Biochemist: The starting design is an antibody Fv against a DUF1659 domain-containing protein from Oscillospiraceae.

Target sequence: MDIEYLLKKSCISLEGQAFTTYGIAAVELRSRKTQFEITDVSLDKAFVSNLVKILNSSKIEICHFSEVVTDELNK

Starting design: VH: QVQLVQSGAEVKKPGASVKVSCKAFGYTFTDYSIHWVRQAPGQGLEWVGWIQPEVGITNYAQKFQGRVTMTRDTSISTAYMELSRLRSDDTAVYYCARSDFIYLGFTIWGQGTMVTVSS VL: DIQMTQSPSSVSASVGDRVTIACRASESISNFLNWYQQRPGKAPQLLIYAASNLQSGVPSRFSGSGSGTDFTLTINSLQPEDFATYYCQQSLRHRYTFGGGTKLEIK

In silico complex, binder last:
């Protein structure tokens, strides 16, 4: 199963004001379907973008996705 | 009636561990992050860390890295904070609190759990 | 980690006064700053999120302002129930930090 990790932007609207948070989706390339998603990882886009880069460059298996995110949050 | 109910007060000796529970009522437990915040007697608030209950990812304050473990049991809507190698300056009230998003504030607080560490 | 500095550490004021409490972040946190009220013997309560938004149920005499590094909480027409300690807290960086607190005493 070939997985690509993508930055996922989520918006919440409170009293007409938008707030953006960033998560990561694991997408199966052949089917183009999201297999798993971690939402609301951080408000820091640069931090989450770097996580996406690490996950893709190391070809992290989907069963280790949550562990890698936790490890990077705690560095 | 959304609420967080914590386990009772603990008295521990230095070097021991403590595990505080936080049970959620009135909402879908896995939809919201749980934060832990402590307050030593007469002192300010100190963030300890958080857990996202759905997937179990955690984030700890650097001061507590290596000594704190946050877990949850989704079947009973309960979060846990375990602090090991206790010392007297860990004496504090430990709160759990819910946030709708990781970063939009803590809207629901537990009643607090007093942990006393004394020889 | 981002350090949050509150001033003053304590303030005494009379019912009806206007009180302003300051909070400064060691680096820009945009508007990701929350304010909490803690009455003696009680858990903290969220007053204001994202610098200026009142939490549901909070009286309109409370207001927040600021962005970047400098933030203020203002209480207009102080009431006896406002005797409490107030904390700011940054929520931008993934390791959150609270300010040291400001104790408000009513005279």
């Amino acid at each position: 199963m070939d997985i690509e990790y993508l930055l996922k932007k989520s918006c919440i609207s409170l009293e007409g004001q938008a707030f953006t948070t960033y998560g990561i989706a694991a997408v199966e390339l052949r089917s183009r379907k999201t297999q798993f998603e971690i939402t609301d990882v951080s408000l820091d886009k640069a931090f989450v973008s770097n996580l996406v880069k690490i996950l893709n460059s190391s070809k992290i298996e989907i069963c280790h996705f949550s562990e890698v995110v936790t490890d990077e949050l705690n560095k | 009636q959304v609420q967080l109910v914590q386990s009772g007060a603990e008295v521990k000796k230095p070097g021991a561990s403590v595990k505080v529970s936080c049970k959620a009522f009135g909402y879908t437990f896995t939809d919201y992050s749980i934060h832990w915040v402590r307050q030593a007697p007469g002192q300010g608030l100190e963030w300890v860390g958080w857990i996202q209950p759905e997937v179990g990812i955690t984030n700890y304050a650097q001061k507590f890295q290596g000594r704190v473990t946050m877990t949850r049991d989704t079947s009973i809507s309960t979060a846990y904070m375990e602090l090991s190698r206790l010392r007297s300056d860990d004496t504090a009230v430990y709160y759990c609190a819910r946030s709708d998003f990781i970063y939009l504030g803590f809207t629901i607080w537990g009643q607090g759990t007093m942990v006393t560490v004394s020889s | 980690d981002i350090q949050m500095t509150q001033s003053p550490s304590s303030v005494s004021a009379s019912v009806g006064d206007r009180v302003t409490i300051a909070c400064r972040a060691s680096e820009s946190i945009s508007n990701f700053l929350n304010w909490y009220q803690q009455r003696p013997g009680k858990a903290p309560q969220l007053l204001i999120y994202a610098a200026s938004n009142l939490q549901s149920g909070v009286p309109s005499r409370f207001s927040g302002s600021g962005s970047g590094t400098d933030f203020t909480l203002t209480i207009n027409s102080l009431q006896p129930e406002d005797f409490a300690t107030y904390y700011c807290q940054q929520s931008l960086r993934h390791r959150y930090t609270f300010g040291g607190g400001t104790k408000l005493e009513i005279k």

With each chain numbered sequentially, how does the Fv sit?

Structural biologist: Every structure and binding effect here is predicted, not measured. VH CDR-H2 lies against target strand residues F36 and I38 and the helix spanning S66 to N74, while VH F101 reaches target I12, T21 and D40. VL Y49 and A50 cover target L14 and F19, and VL F32 and L92 meet target loop residue L43. VL R93 forms a salt bridge with target D44, and VL H94 and R95 hydrogen-bond to the target's C-terminal backbone.

Biochemist: The first mutant changes VH I to V at position 57, T to S at 58 and Y to F at 103, plus VL Q to A at 55. VH I57 touches target I38, S66 and V69, and the VH T58 backbone bonds to target N74. The other two make no lasting contact. Is this a better binder?

Structural biologist: Yes, it is predicted to be, and it becomes the best design so far. VH V57 keeps the same partners, the VH S58 backbone adds a bond to target T70, and VL A55 stays out of contact. VH F103 settles against target I12, L14, F19 and L43, and its CDR-H3 neighbours I102 and L104 join the interface, though VH F101 leaves target D40. Losing the hydroxyl plausibly lets the ring enter a hydrophobic patch, but four mutations arrive together.

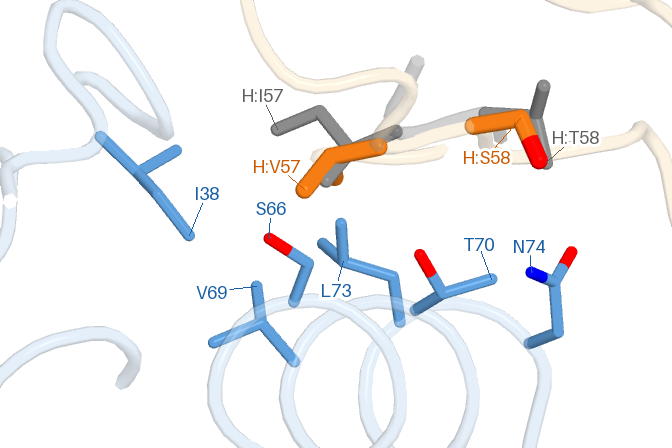
VH I to V at position 57 and T to S at 58, with old side chains gray, new ones orange, and target I38, S66, V69, T70, L73 and N74 blue. The close-ups each come from a single predicted structure, whose polar contacts are dashed; a bond that most other predictions lack is treated as absent in the text.

Biochemist: VL L92 rests against target L43. Which way does binding move with L to Y at position 92?

Structural biologist: Neither way appreciably in the prediction, so leucine stays. The tyrosine only grazes target L43, suggesting that close packing here is dispensable.

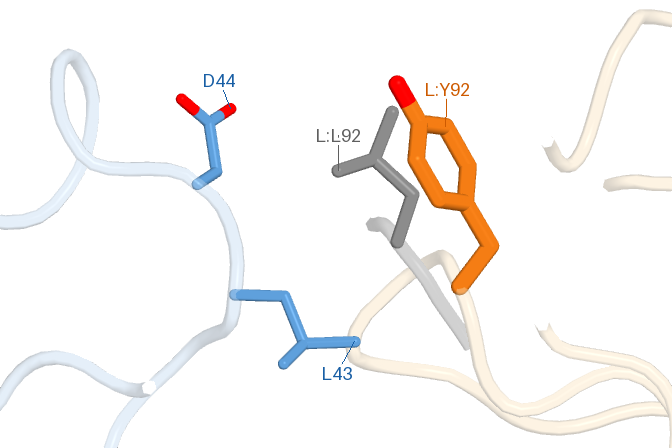
VL L to Y at position 92, with target L43 and D44.

Biochemist: Take VH Q to Y at position 52 and N to L at 59, with VL S to F at 91. The old residues respectively bond to the target's T39 backbone, lean on its L73 and brush its L43. Is the target held more firmly?

Structural biologist: No, the modelled hold is far weaker, and the mutant is dropped. No reliable binding arrangement emerges. Replacing polar groups with greasier or bulkier ones could cost a hydrogen bond and crowd the interface, but I can't blame one mutation.

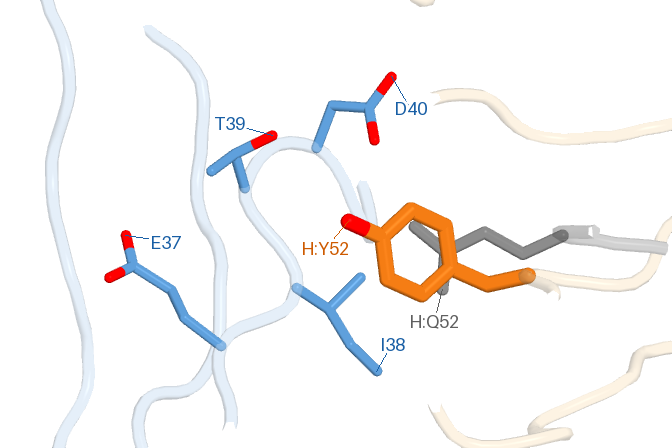
VH Q to Y at position 52, with target E37, I38, T39 and D40.

Biochemist: VL H94 lies against target F47 and L73 and bonds to the L73 backbone. Does H to F at position 94 make the binder stick better?

Structural biologist: No, predicted binding worsens, so histidine stays. Phenylalanine only skims target V41 and L73, and the bonds from VH Q52 to target T39 and VL R95 to target K75 disappear. Its ring cannot hydrogen-bond, which probably leaves it poorly anchored.

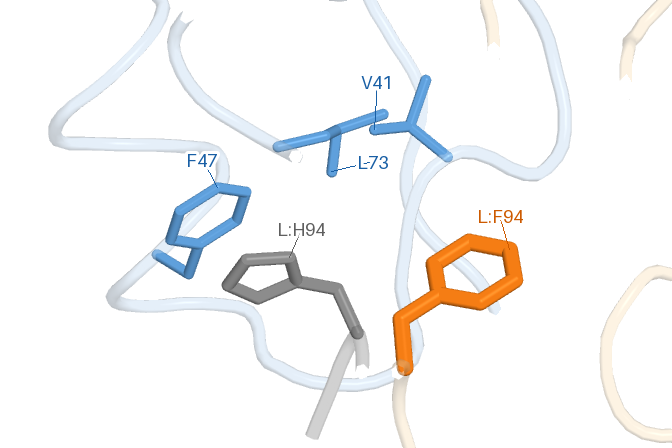
VL H to F at position 94, with target V41, F47 and L73.

Biochemist: Suppose that same VL mutation comes with VH S to G at position 58 and L to I at 104. The VH S58 backbone bonds to target T70 and N74, and VH L104 touches target L14. Is affinity expected to increase?

Structural biologist: No, a decrease is expected, and none is kept. VH I104 still meets target L14, but VH G58 retains only the bond to target T70, and VL F94 again sits loosely. That phenylalanine could account for the loss, leaving the VH mutations' effects unclear.

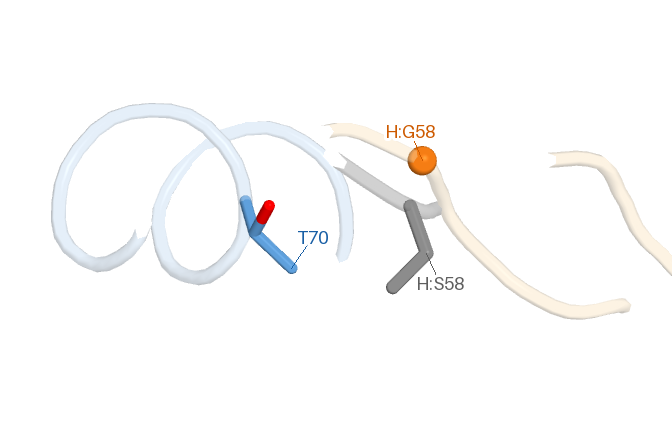
VH S to G at position 58, with target T70.

Biochemist: What about VL H to Y at position 94, replacing the same histidine beside target F47 and L73? Does that beat the best design so far?

Structural biologist: No, they are predicted to be on par, and histidine remains. Tyrosine contacts target V41, F47 and L73 and bonds to the V41 backbone. Taken with phenylalanine, this suggests the site wants a ring that can also hydrogen-bond to the target's backbone.

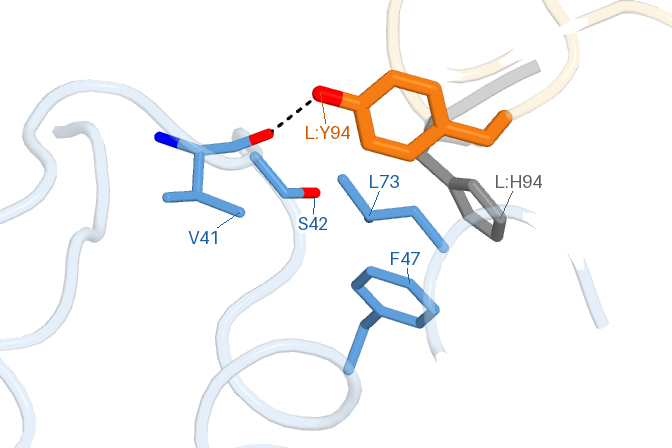
VL H to Y at position 94, with target V41, S42, F47 and L73.

Biochemist: VL S91 just brushes target L43. In which direction does S to E at position 91 take binding?

Structural biologist: Sharply downward in the prediction, so serine stays. There is no trustworthy complex to inspect, but a longer, charged side chain may fit badly beside that leucine. The earlier mutant with phenylalanine here is also consistent with limited room.

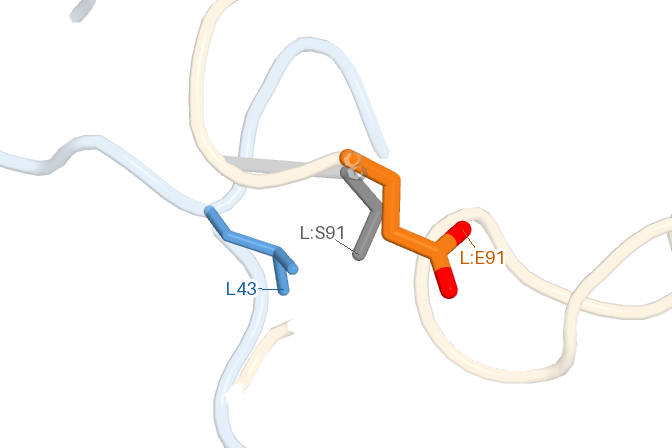
VL S to E at position 91, with target L43.

Biochemist: VH F103 sits among target I12, L14, F19 and L43. Does reverting F to Y at position 103 give a firmer hold?

Structural biologist: No, the computed hold is far weaker, with no dependable placement, so phenylalanine stays. Burying a hydroxyl among hydrophobic side chains is probably costly. This isolates one of the first mutant's changes and shows that it matters in the current design.

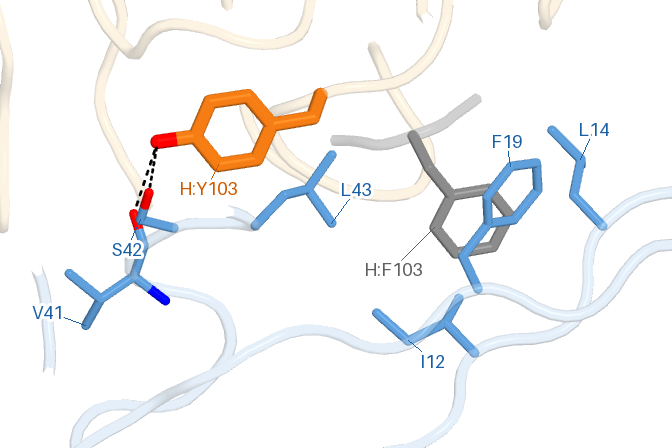
VH F to Y at position 103, with target I12, L14, F19, V41, S42 and L43.

Biochemist: In that same patch, does VH F to W at position 103 help the binder stick?

Structural biologist: No, predicted binding is much worse, and phenylalanine is retained. Again no convincing complex forms. Tryptophan is larger and carries a polar NH, so the patch seems to want a wholly nonpolar ring of phenylalanine's size.

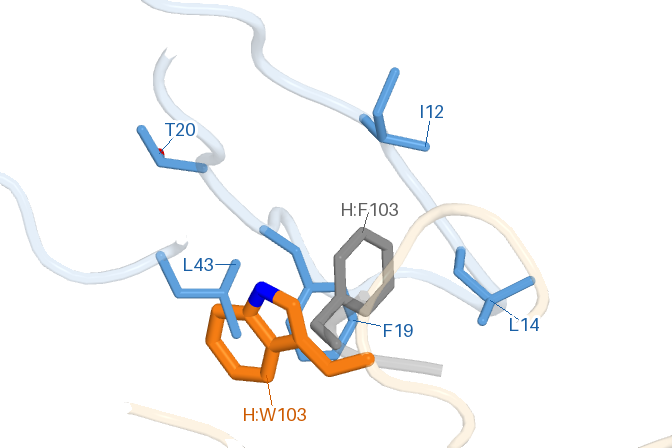
VH F to W at position 103, with target I12, L14, F19, T20 and L43.

Biochemist: VL A50, in CDR-L2, touches target F19. Should A to F at position 50 raise affinity?

Structural biologist: No, it is expected to fall, so alanine stays. The new ring still meets target F19, but VH I102 loses target L43. The added bulk may nudge CDR-H3 out of place.

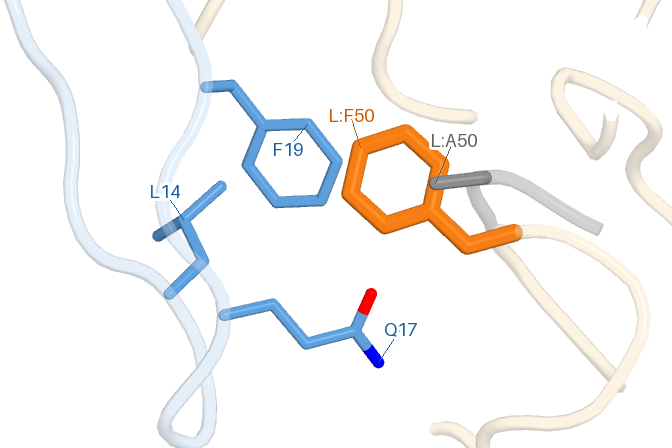
VL A to F at position 50, with target L14, Q17 and F19.

Biochemist: VH G56, in CDR-H2, scarcely reaches target T70. Does G to Y at position 56 make a better binder?

Structural biologist: Yes, by prediction, and this becomes the best design so far. The tyrosine only grazes target S66 and T70, but the neighbouring VH V55 backbone gains a bond to target S66. The benefit may come from how the loop settles against the helix.

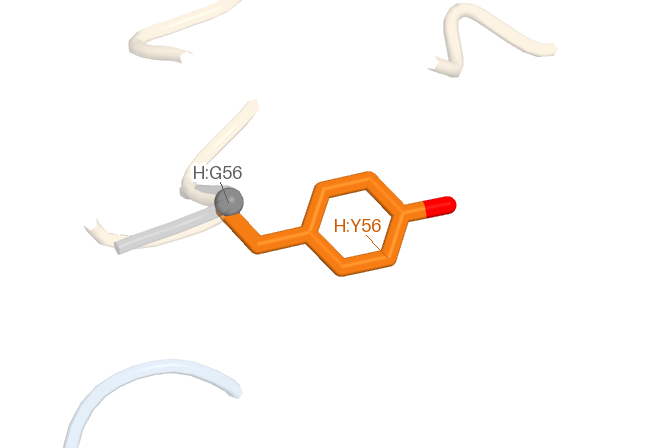
VH G to Y at position 56, with no target residue near enough to be drawn.

Biochemist: Now VH V to W at position 55, N to M at 59 and F to I at 101. The valine touches target F36 and I38 besides making that backbone bond, the asparagine meets target L73, and the phenylalanine meets target I12. Which way does binding go?

Structural biologist: Steeply downward, as computed, and the mutant is discarded. It has no credible docked arrangement. Tryptophan might crowd the target's strand, but its effect can't be separated from the others.

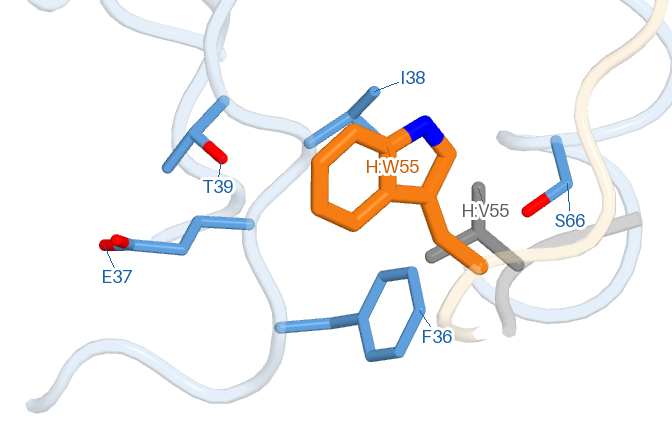
VH V to W at position 55, with target F36, E37, I38, T39 and S66.

Biochemist: VL L92 currently contacts target L43 and D44. Is the target bound more firmly with L to V at position 92?

Structural biologist: No, about as firmly in the model, so leucine stays. The shorter valine only brushes target S42, L43 and D44, again suggesting that this side chain's packing contributes little.

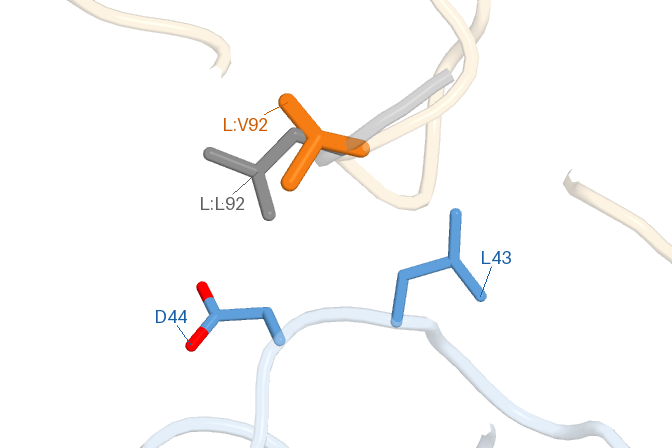
VL L to V at position 92, with target L43 and D44.

Biochemist: VL F32, in CDR-L1, also leans on target L43. Does F to Y at position 32 make it stick better?

Structural biologist: Yes, predicted binding improves, and the mutation is carried forward. Tyrosine meets the same leucine, so the contacts don't explain the gain.

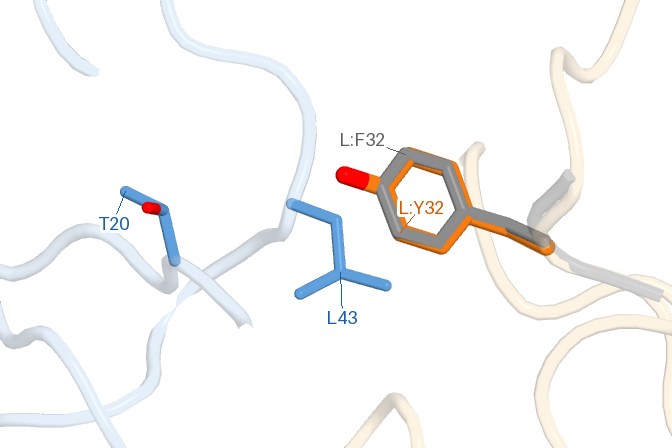
VL F to Y at position 32, with target T20 and L43.

Biochemist: Consider VH F to G at position 106, with VL L to Y at 92 and Y to L at 96. VH F106 has no stable target contact, VL L92 touches target L43 and D44, and VL Y96 skims target V41. Is higher affinity expected?

Structural biologist: Yes, an increase is expected, and all three are kept. VL Y92 contacts target L43 and D44 and adds a backbone-to-backbone bond with D44. Neither VH G106 nor VL L96 steadily touches the target. Elsewhere, VL R95 gains a bond to the target's L73 backbone, while VH V57 loses target V69. Tyrosine at VL 92 alone makes no difference in the earlier design, so removing two bulky rings may let the loops resettle, though no single mutation can take the credit.

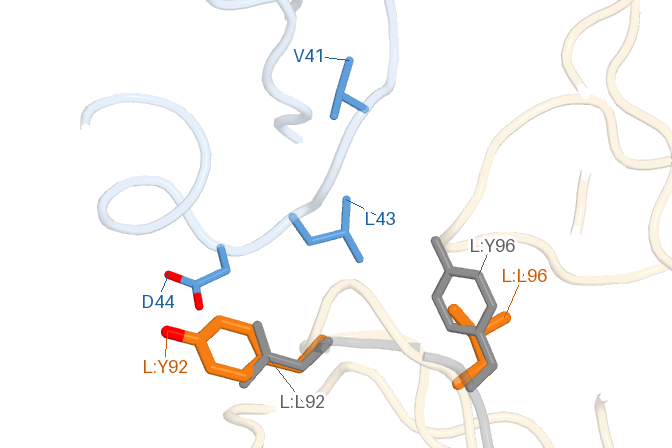
VL L to Y at position 92 and Y to L at 96, with target V41, L43 and D44.

Biochemist: Which design is best overall?

Structural biologist: That one, with a confidently modelled interface and far better predicted binding than the start. It carries VH Y56, V57, S58, F103 and G106, and VL Y32, A55, Y92 and L96.

Final design: VH: QVQLVQSGAEVKKPGASVKVSCKAFGYTFTDYSIHWVRQAPGQGLEWVGWIQPEVYVSNYAQKFQGRVTMTRDTSISTAYMELSRLRSDDTAVYYCARSDFIFLGGTIWGQGTMVTVSS VL: DIQMTQSPSSVSASVGDRVTIACRASESISNYLNWYQQRPGKAPQLLIYAASNLASGVPSRFSGSGSGTDFTLTINSLQPEDFATYYCQQSYRHRLTFGGGTKLEIK

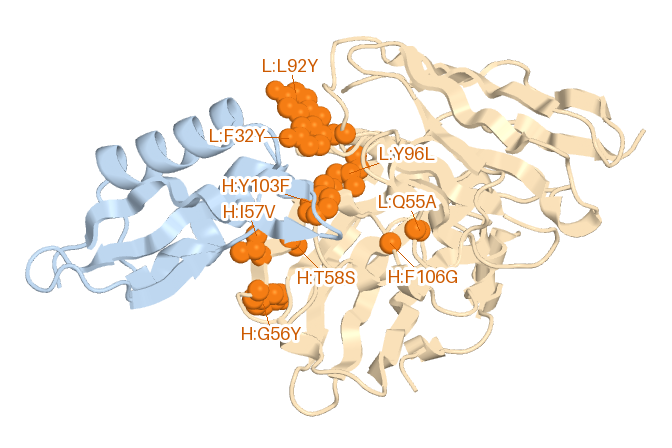
The whole final complex, with the target pale blue, the binder pale orange, and side chains that differ from the start as orange spheres.

Biochemist: So what does this target want from a binder?

Structural biologist: The predictions favor phenylalanine at VH 103, flanked by aliphatic residues, against the target's hydrophobic patch of I12, L14, F19 and L43. They favor small side chains at VL 50 and 91, and a hydrogen-bonding ring, histidine or tyrosine, at VL 94 beside target F47 and L73. Tyrosine is preferred at VH 56 and VL 32 for less obvious reasons, while VL 92 is tolerant.

The best model also keeps compact valines at VH 55 and 57 against target I38, backbone bonds from CDR-H2 to the target's helix, VH Q52 bonded to the target's loop backbone, and VL R93 paired with target D44, though none of these is tested alone. The predictions argue against a hydroxyl or larger ring at VH 103, bulk at VL 50, glutamate at VL 91, and a ring with no polar group at VL 94.